Interviewer: What is the target, and where does the binder sit?

Designer: It is a transposase IS200-like domain-containing protein from the Bacteroidota/Chlorobiota group. An 89-residue minibinder lays four strands across a mostly helical site with both charged and aromatic side chains. Every structure and outcome here is predicted, and none is measured.

Interviewer: The target sequence is: MLDKKNLQNQWSSVMSTYSQLLYHIVFSTFNRSATLHEDGRPELFAYIWGILKNKKCHLYRINGMEDHLHIFTHIPTSISVASLVKDIKLGSSKMIKHNNLFEKFNGWQEGYGAFTVGHSTRNTLIDYVKNQQEHHRIIDFIDEYKKILEENGIQYNEKYLS

The starting binder is: MSKKVKEFVEKLKDVFENKGKAEFIIYIDVKKKNIYTIAALLKSGNIIQVYIYKNTKEVEIKISKAKDKEIGEKIKKLLEEIVEEYKKQ

Here is the predicted structure of the unmutated complex.
């Protein structure tokens, strides 16, 4: 006749919940407009870090180009990827507008990519996100995004990439 | 990056960390515009960004408006003192 509380104490001392949920998140500006000038990105990144910290996410790396962002972060089990991305987009849009950070910014594109990342590949993804400027001297965002989708086994329609 | 600029950036970081209790600091070399830039999210919630123009030694400081104005202005004044020292060298 174990009560619910007693049973939890007995089994929890033997078993623990272990998780490490790492995500690569990618999204672009509305119509992929090239509005995110490099000199304004530090303020944007600092703001997004603040959102992530408040949600108890551990940011591994953030970077971006004129038309898109890459965010590599841990996400706790208590929040959804969708709610996190929504909060990042809404909060950063308000900050950009309030501070006039990117004059021609017209919002974020609807939708996003979100991909799980294994612990053993952490450093490879950190380096990839870090080197966005060099990477995009050769390919544009759409070509990059196609490769990411293919590497994750995702079928896509080219009309709906952004 | 020259030794002079490196020392200047380290002084900026020191103010961010020790006076602003910065929780996040990021540095970017903006090669296309010949700018070094460093930004920090302070414990107060202020975001301060410093722009260092490579060619002219001009320095600009930007503070987010929606946060604690008193702390932000205090930190800005400390940064301005360091900027004036940098310009004199």

Is V30W/I47T predicted to improve on that binder?

Designer: No, it is a large step backward. In the start, binder Val30 rests against target Glu38 and Asp39, and binder Ile47 against target Glu43, Ala46 and Tyr47. The variant cannot be placed reliably, and neither edit can be blamed alone. The start remains the current lead.

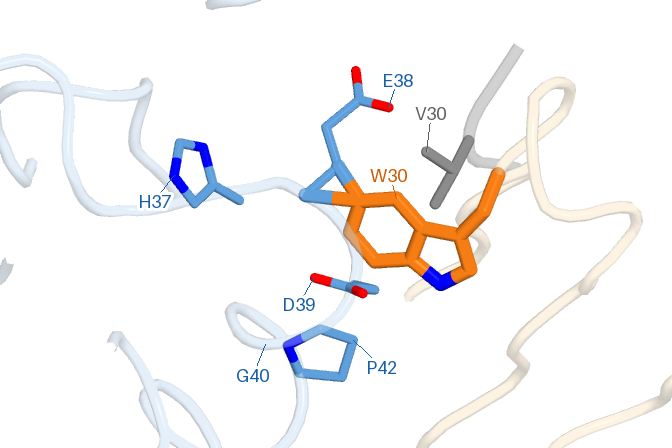
V30W near target Glu38, Asp39 and Pro42, with the old side chain gray, the new one orange and target residues blue. Only one of the repeated predictions is pictured each time, with dashes for its possible hydrogen bonds; the discussion ignores those that don't recur across predictions.

Interviewer: How do you rate L41K/K65A?

Designer: Harmful, by prediction. Binder Leu41, on strand 2, normally meets target Trp49, while binder Lys65 only grazes target His98 and Asn99. No dependable pose emerges. Trading a hydrophobic contact for a charge may be costly, but that edit is not isolated.

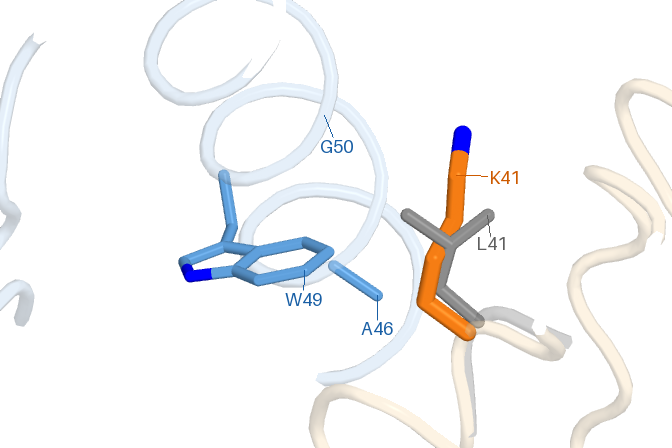
L41K beside target Ala46, Trp49 and Gly50.

Interviewer: Is Y27E/K65V a weaker or stronger partner?

Designer: Stronger, as modelled, and it becomes the current lead. On strand 4, binder Val65 settles against target Tyr47, and binder Ser64 gains a hydrogen bond to target Glu43, though some packing elsewhere goes. Binder position 27 has no lasting target contact either way. Valine suits both a strand and an aromatic neighbor, but the edits share the credit.

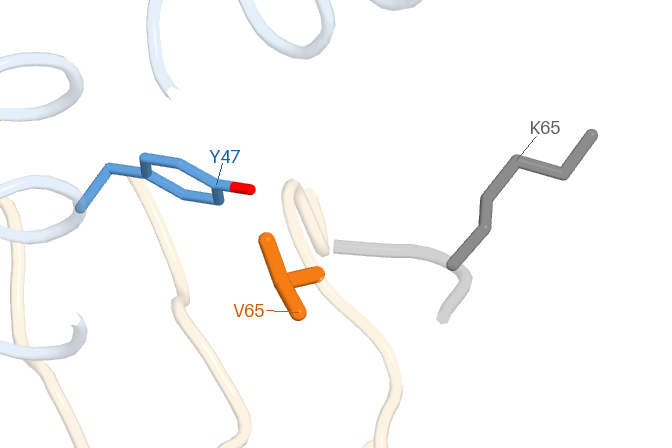
K65V beside target Tyr47, with the old binder laid onto the new pose.

Interviewer: Would Y51I leave binding unaffected?

Designer: No, predicted binding drops. Binder Tyr51, on strand 3, leans on target Asp39, whereas isoleucine keeps no steady contact. It probably lacks the reach, and tyrosine stays.

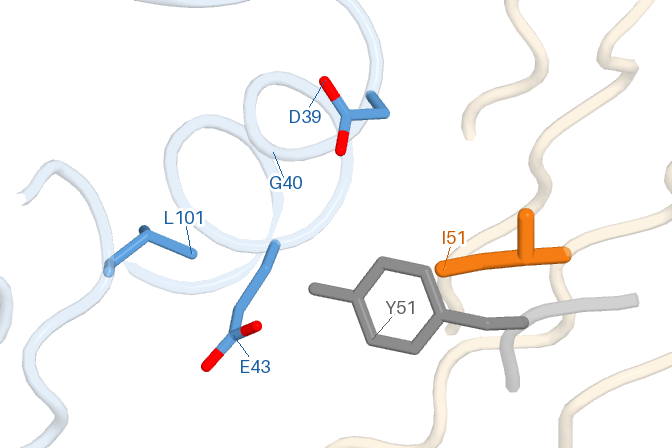
Y51I near target Asp39, Glu43 and Leu101.

Interviewer: Is F24A a gain or a loss?

Designer: A large predicted gain, so it joins the current lead. Binder Phe24, on strand 1, touches target Phe45, Ala46 and Trp49, and alanine keeps only Trp49. However, binder Ile26 now reaches target Ala46 and Trp49, and binder Leu41 reaches target Gly50. The sheet as a whole may fit the helix better.

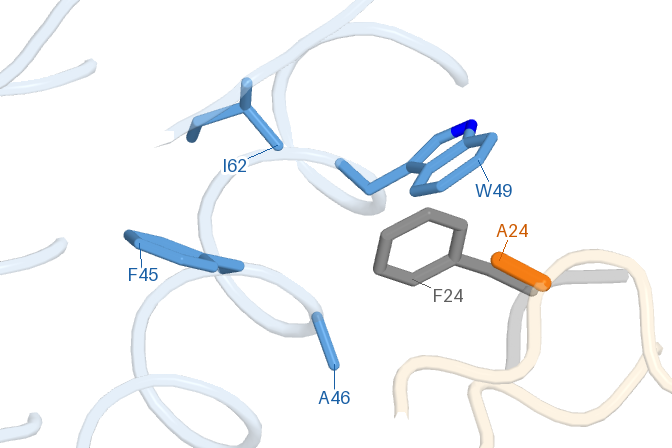
F24A beside target Phe45, Ala46 and Trp49.

Interviewer: Is S64N predicted to improve on the current lead?

Designer: No, it falls far behind. Like binder Ser64, asparagine hydrogen-bonds to target Glu43 and, through its backbone, to target Asn99. The side-chain bond to Asn99 disappears, as does the contact between binder Leu41 and target Gly50. A longer side chain may disturb how the sheet sits.

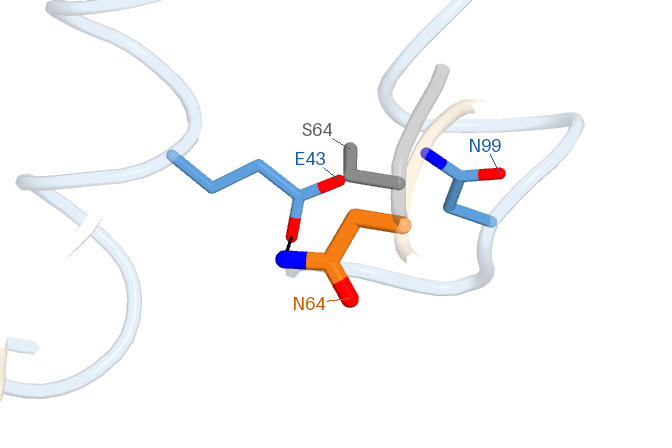
S64N beside target Glu43 and Asn99.

Interviewer: How would you rate I47L?

Designer: Very harmful, the prediction suggests. Binder Ile47, on strand 3, lies against target Ala46 and Tyr47, and with leucine there is no trustworthy pose. The two are the same size, so shape probably matters: isoleucine branches next to the backbone, which also favors strands.

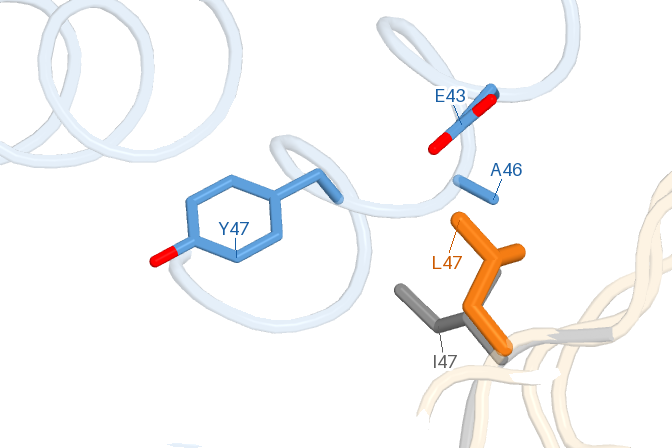
I47L laid onto the earlier design's pose, near target Glu43, Ala46 and Tyr47.

Interviewer: Does I47M make a weaker or stronger partner?

Designer: Much weaker, as computed, and again its placement is uncertain. Methionine is hydrophobic but flexible and unbranched, so hydrophobicity alone seems insufficient against target Ala46 and Tyr47. Isoleucine stays.

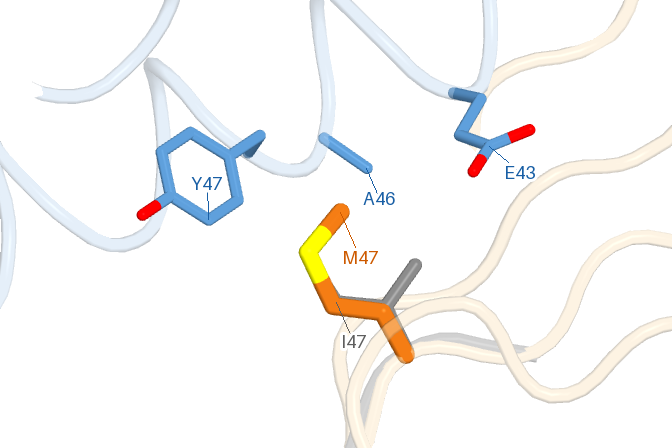
I47M laid onto the earlier design's pose, near target Glu43, Ala46 and Tyr47.

Interviewer: Is binding unaffected by S64P?

Designer: No, it is expected to fall sharply. Proline still touches target Glu43 and keeps the backbone bond to target Asn99, but has no hydroxyl to bond with either. That loss, or the strain proline puts on a strand, could be responsible.

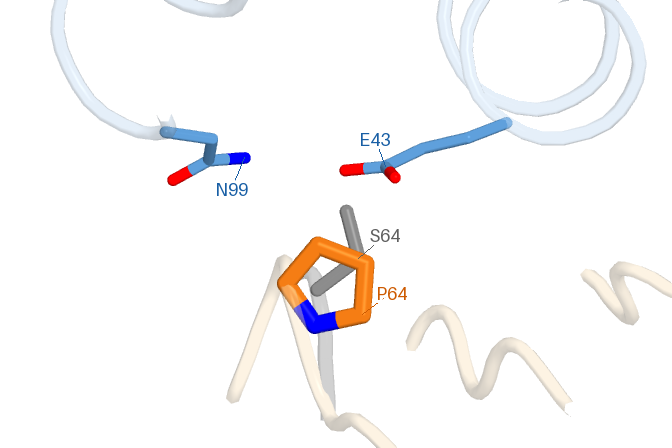
S64P beside target Glu43 and Asn99.

Interviewer: Would you call Q49A a gain or a loss?

Designer: A predicted gain, and it is carried forward. On strand 3, binder Gln49 hydrogen-bonds to the backbone of target Glu43, while alanine simply rests against that residue. Binder Tyr51 leaves target Asp39 to hydrogen-bond with Glu43, binder Lys62 adds packing there, and binder Ile35 picks up Asp39. The smaller side chain seems to let its neighbors gather around the glutamate.

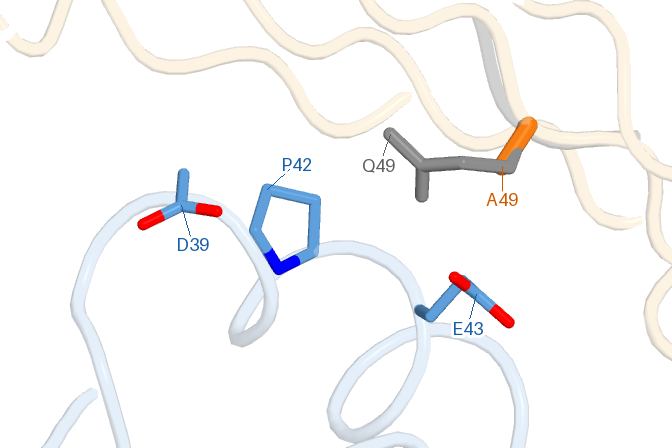
Q49A near target Asp39, Pro42 and Glu43.

Interviewer: Is E23F/Y51R a predicted improvement?

Designer: No, a large step backward. Binder Glu23 forms a salt bridge with target Lys53, which phenylalanine trades for a backbone bond and packing against target Gly50, Lys53 and Asn54. Binder Arg51 turns to target Asp39, giving up tyrosine's bond to target Glu43. The pose also shifts, so the cost cannot be assigned to one edit.

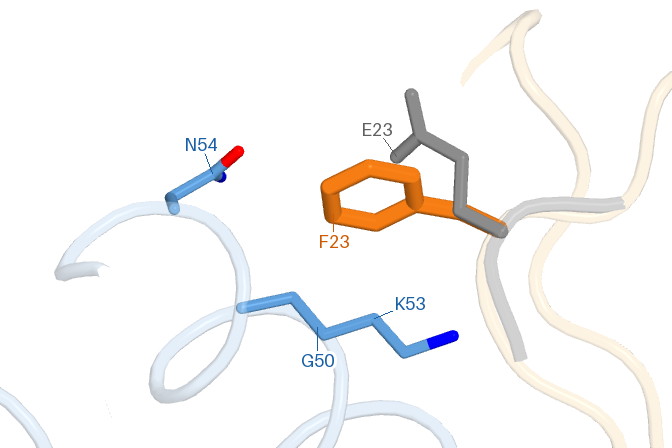
E23F near target Gly50, Lys53 and Asn54, with the old binder laid onto the new pose.

Interviewer: How does A24Y rate?

Designer: About neutral, by prediction, so alanine stays. Both side chains touch target Trp49, although binder Ile26 loses its own contact with that ring. Since tyrosine is tolerated here, size alone cannot explain the F24A gain, and the contacts leave the difference unresolved.

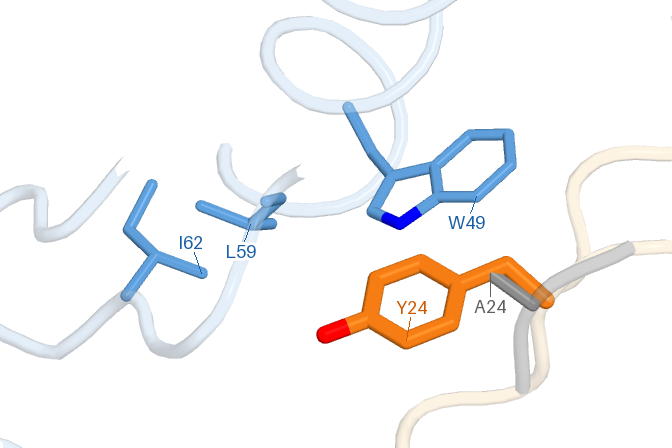
A24Y near target Trp49, Leu59 and Ile62.

Interviewer: Is K33Y/Y51D a weaker or stronger partner?

Designer: Far weaker, as modelled, with no reliable pose. In the current lead, binder Lys33 reaches from a loop to form a salt bridge with target Asp39, and binder Tyr51 bonds to target Glu43. Removing a positive charge and adding a negative one probably suits this acidic patch poorly.

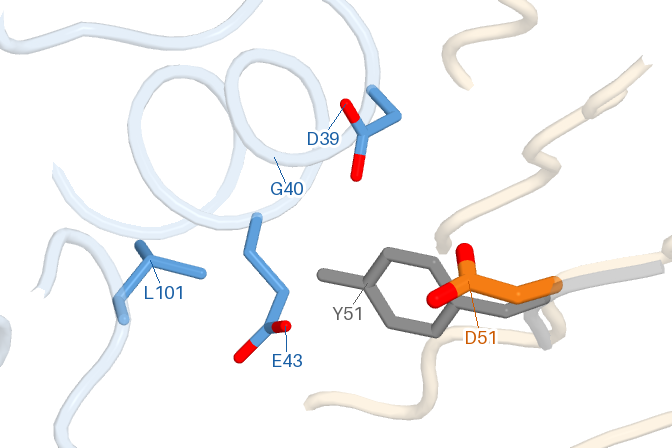
Y51D laid onto the earlier design's pose, near target Asp39, Glu43 and Leu101.

Interviewer: Would S64F leave binding as it is?

Designer: No, predicted binding drops steeply, and no convincing pose is found. Phenylalanine cannot make serine's hydrogen bond to target Glu43, and its ring may crowd the space beside target Asn99.

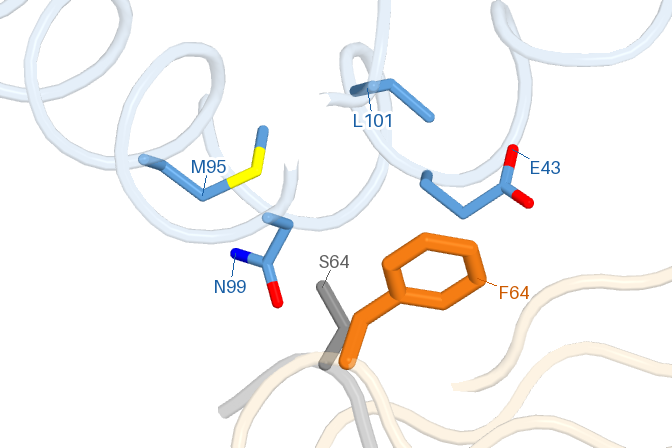
S64F among target Glu43, Met95, Asn99 and Leu101.

Interviewer: Is A39L/K62A a gain or a loss?

Designer: A large predicted loss. Binder Ala39 sits against target Pro42, while binder Lys62 pairs its charge with target Glu43 and touches target Asn99. Crowding from leucine and the missing salt bridge are both plausible causes, but the variant has no dependable pose and the edits are not separated.

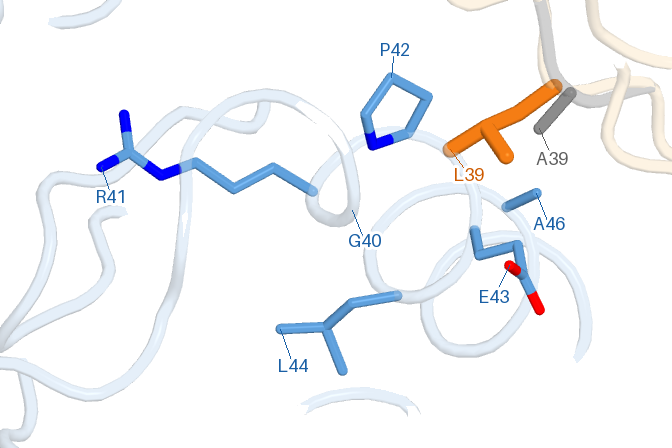
A39L laid onto the earlier design's pose, near target Pro42, Glu43 and Ala46.

Interviewer: Which design ranks best overall?

Designer: The one carrying F24A/Y27E/Q49A/K65V, which ranks far above the start and has a confidently predicted interface. Its sequence is: MSKKVKEFVEKLKDVFENKGKAEAIIEIDVKKKNIYTIAALLKSGNIIAVYIYKNTKEVEIKISVAKDKEIGEKIKKLLEEIVEEYKKQ

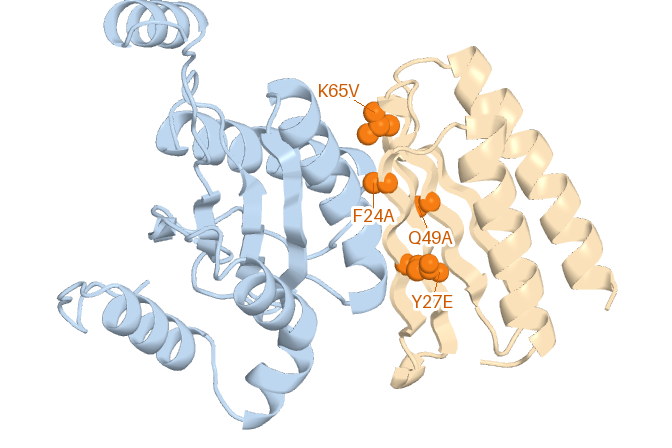
The final complex, with the target pale blue, the binder pale orange and side chains that differ from the start as orange spheres.

Interviewer: What does this target want from a binder?

Designer: The predictions favor a close-fitting hydrophobic sheet. Binder Ile26 spans target Pro42, Phe45, Ala46 and Trp49, binder Leu41 covers target Trp49 and Gly50, and the branched binder residues Ile47 and Val65 meet target Tyr47. Binder position 24 accepts alanine or tyrosine, with alanine well ahead of phenylalanine.

They also favor polar partners for the target's charges. Binder Tyr51, Lys62 and Ser64 surround target Glu43, with alanine at binder position 49 apparently leaving them room. Binder Lys33 and Glu23 pair with target Asp39 and Lys53, respectively, though no variant isolates a salt bridge's worth.

On the binder, the predictions argue against reshaping Ile47, putting a larger or rigid residue in place of Ser64, shortening Tyr51 and, more tentatively, adding negative charge opposite the acidic patch.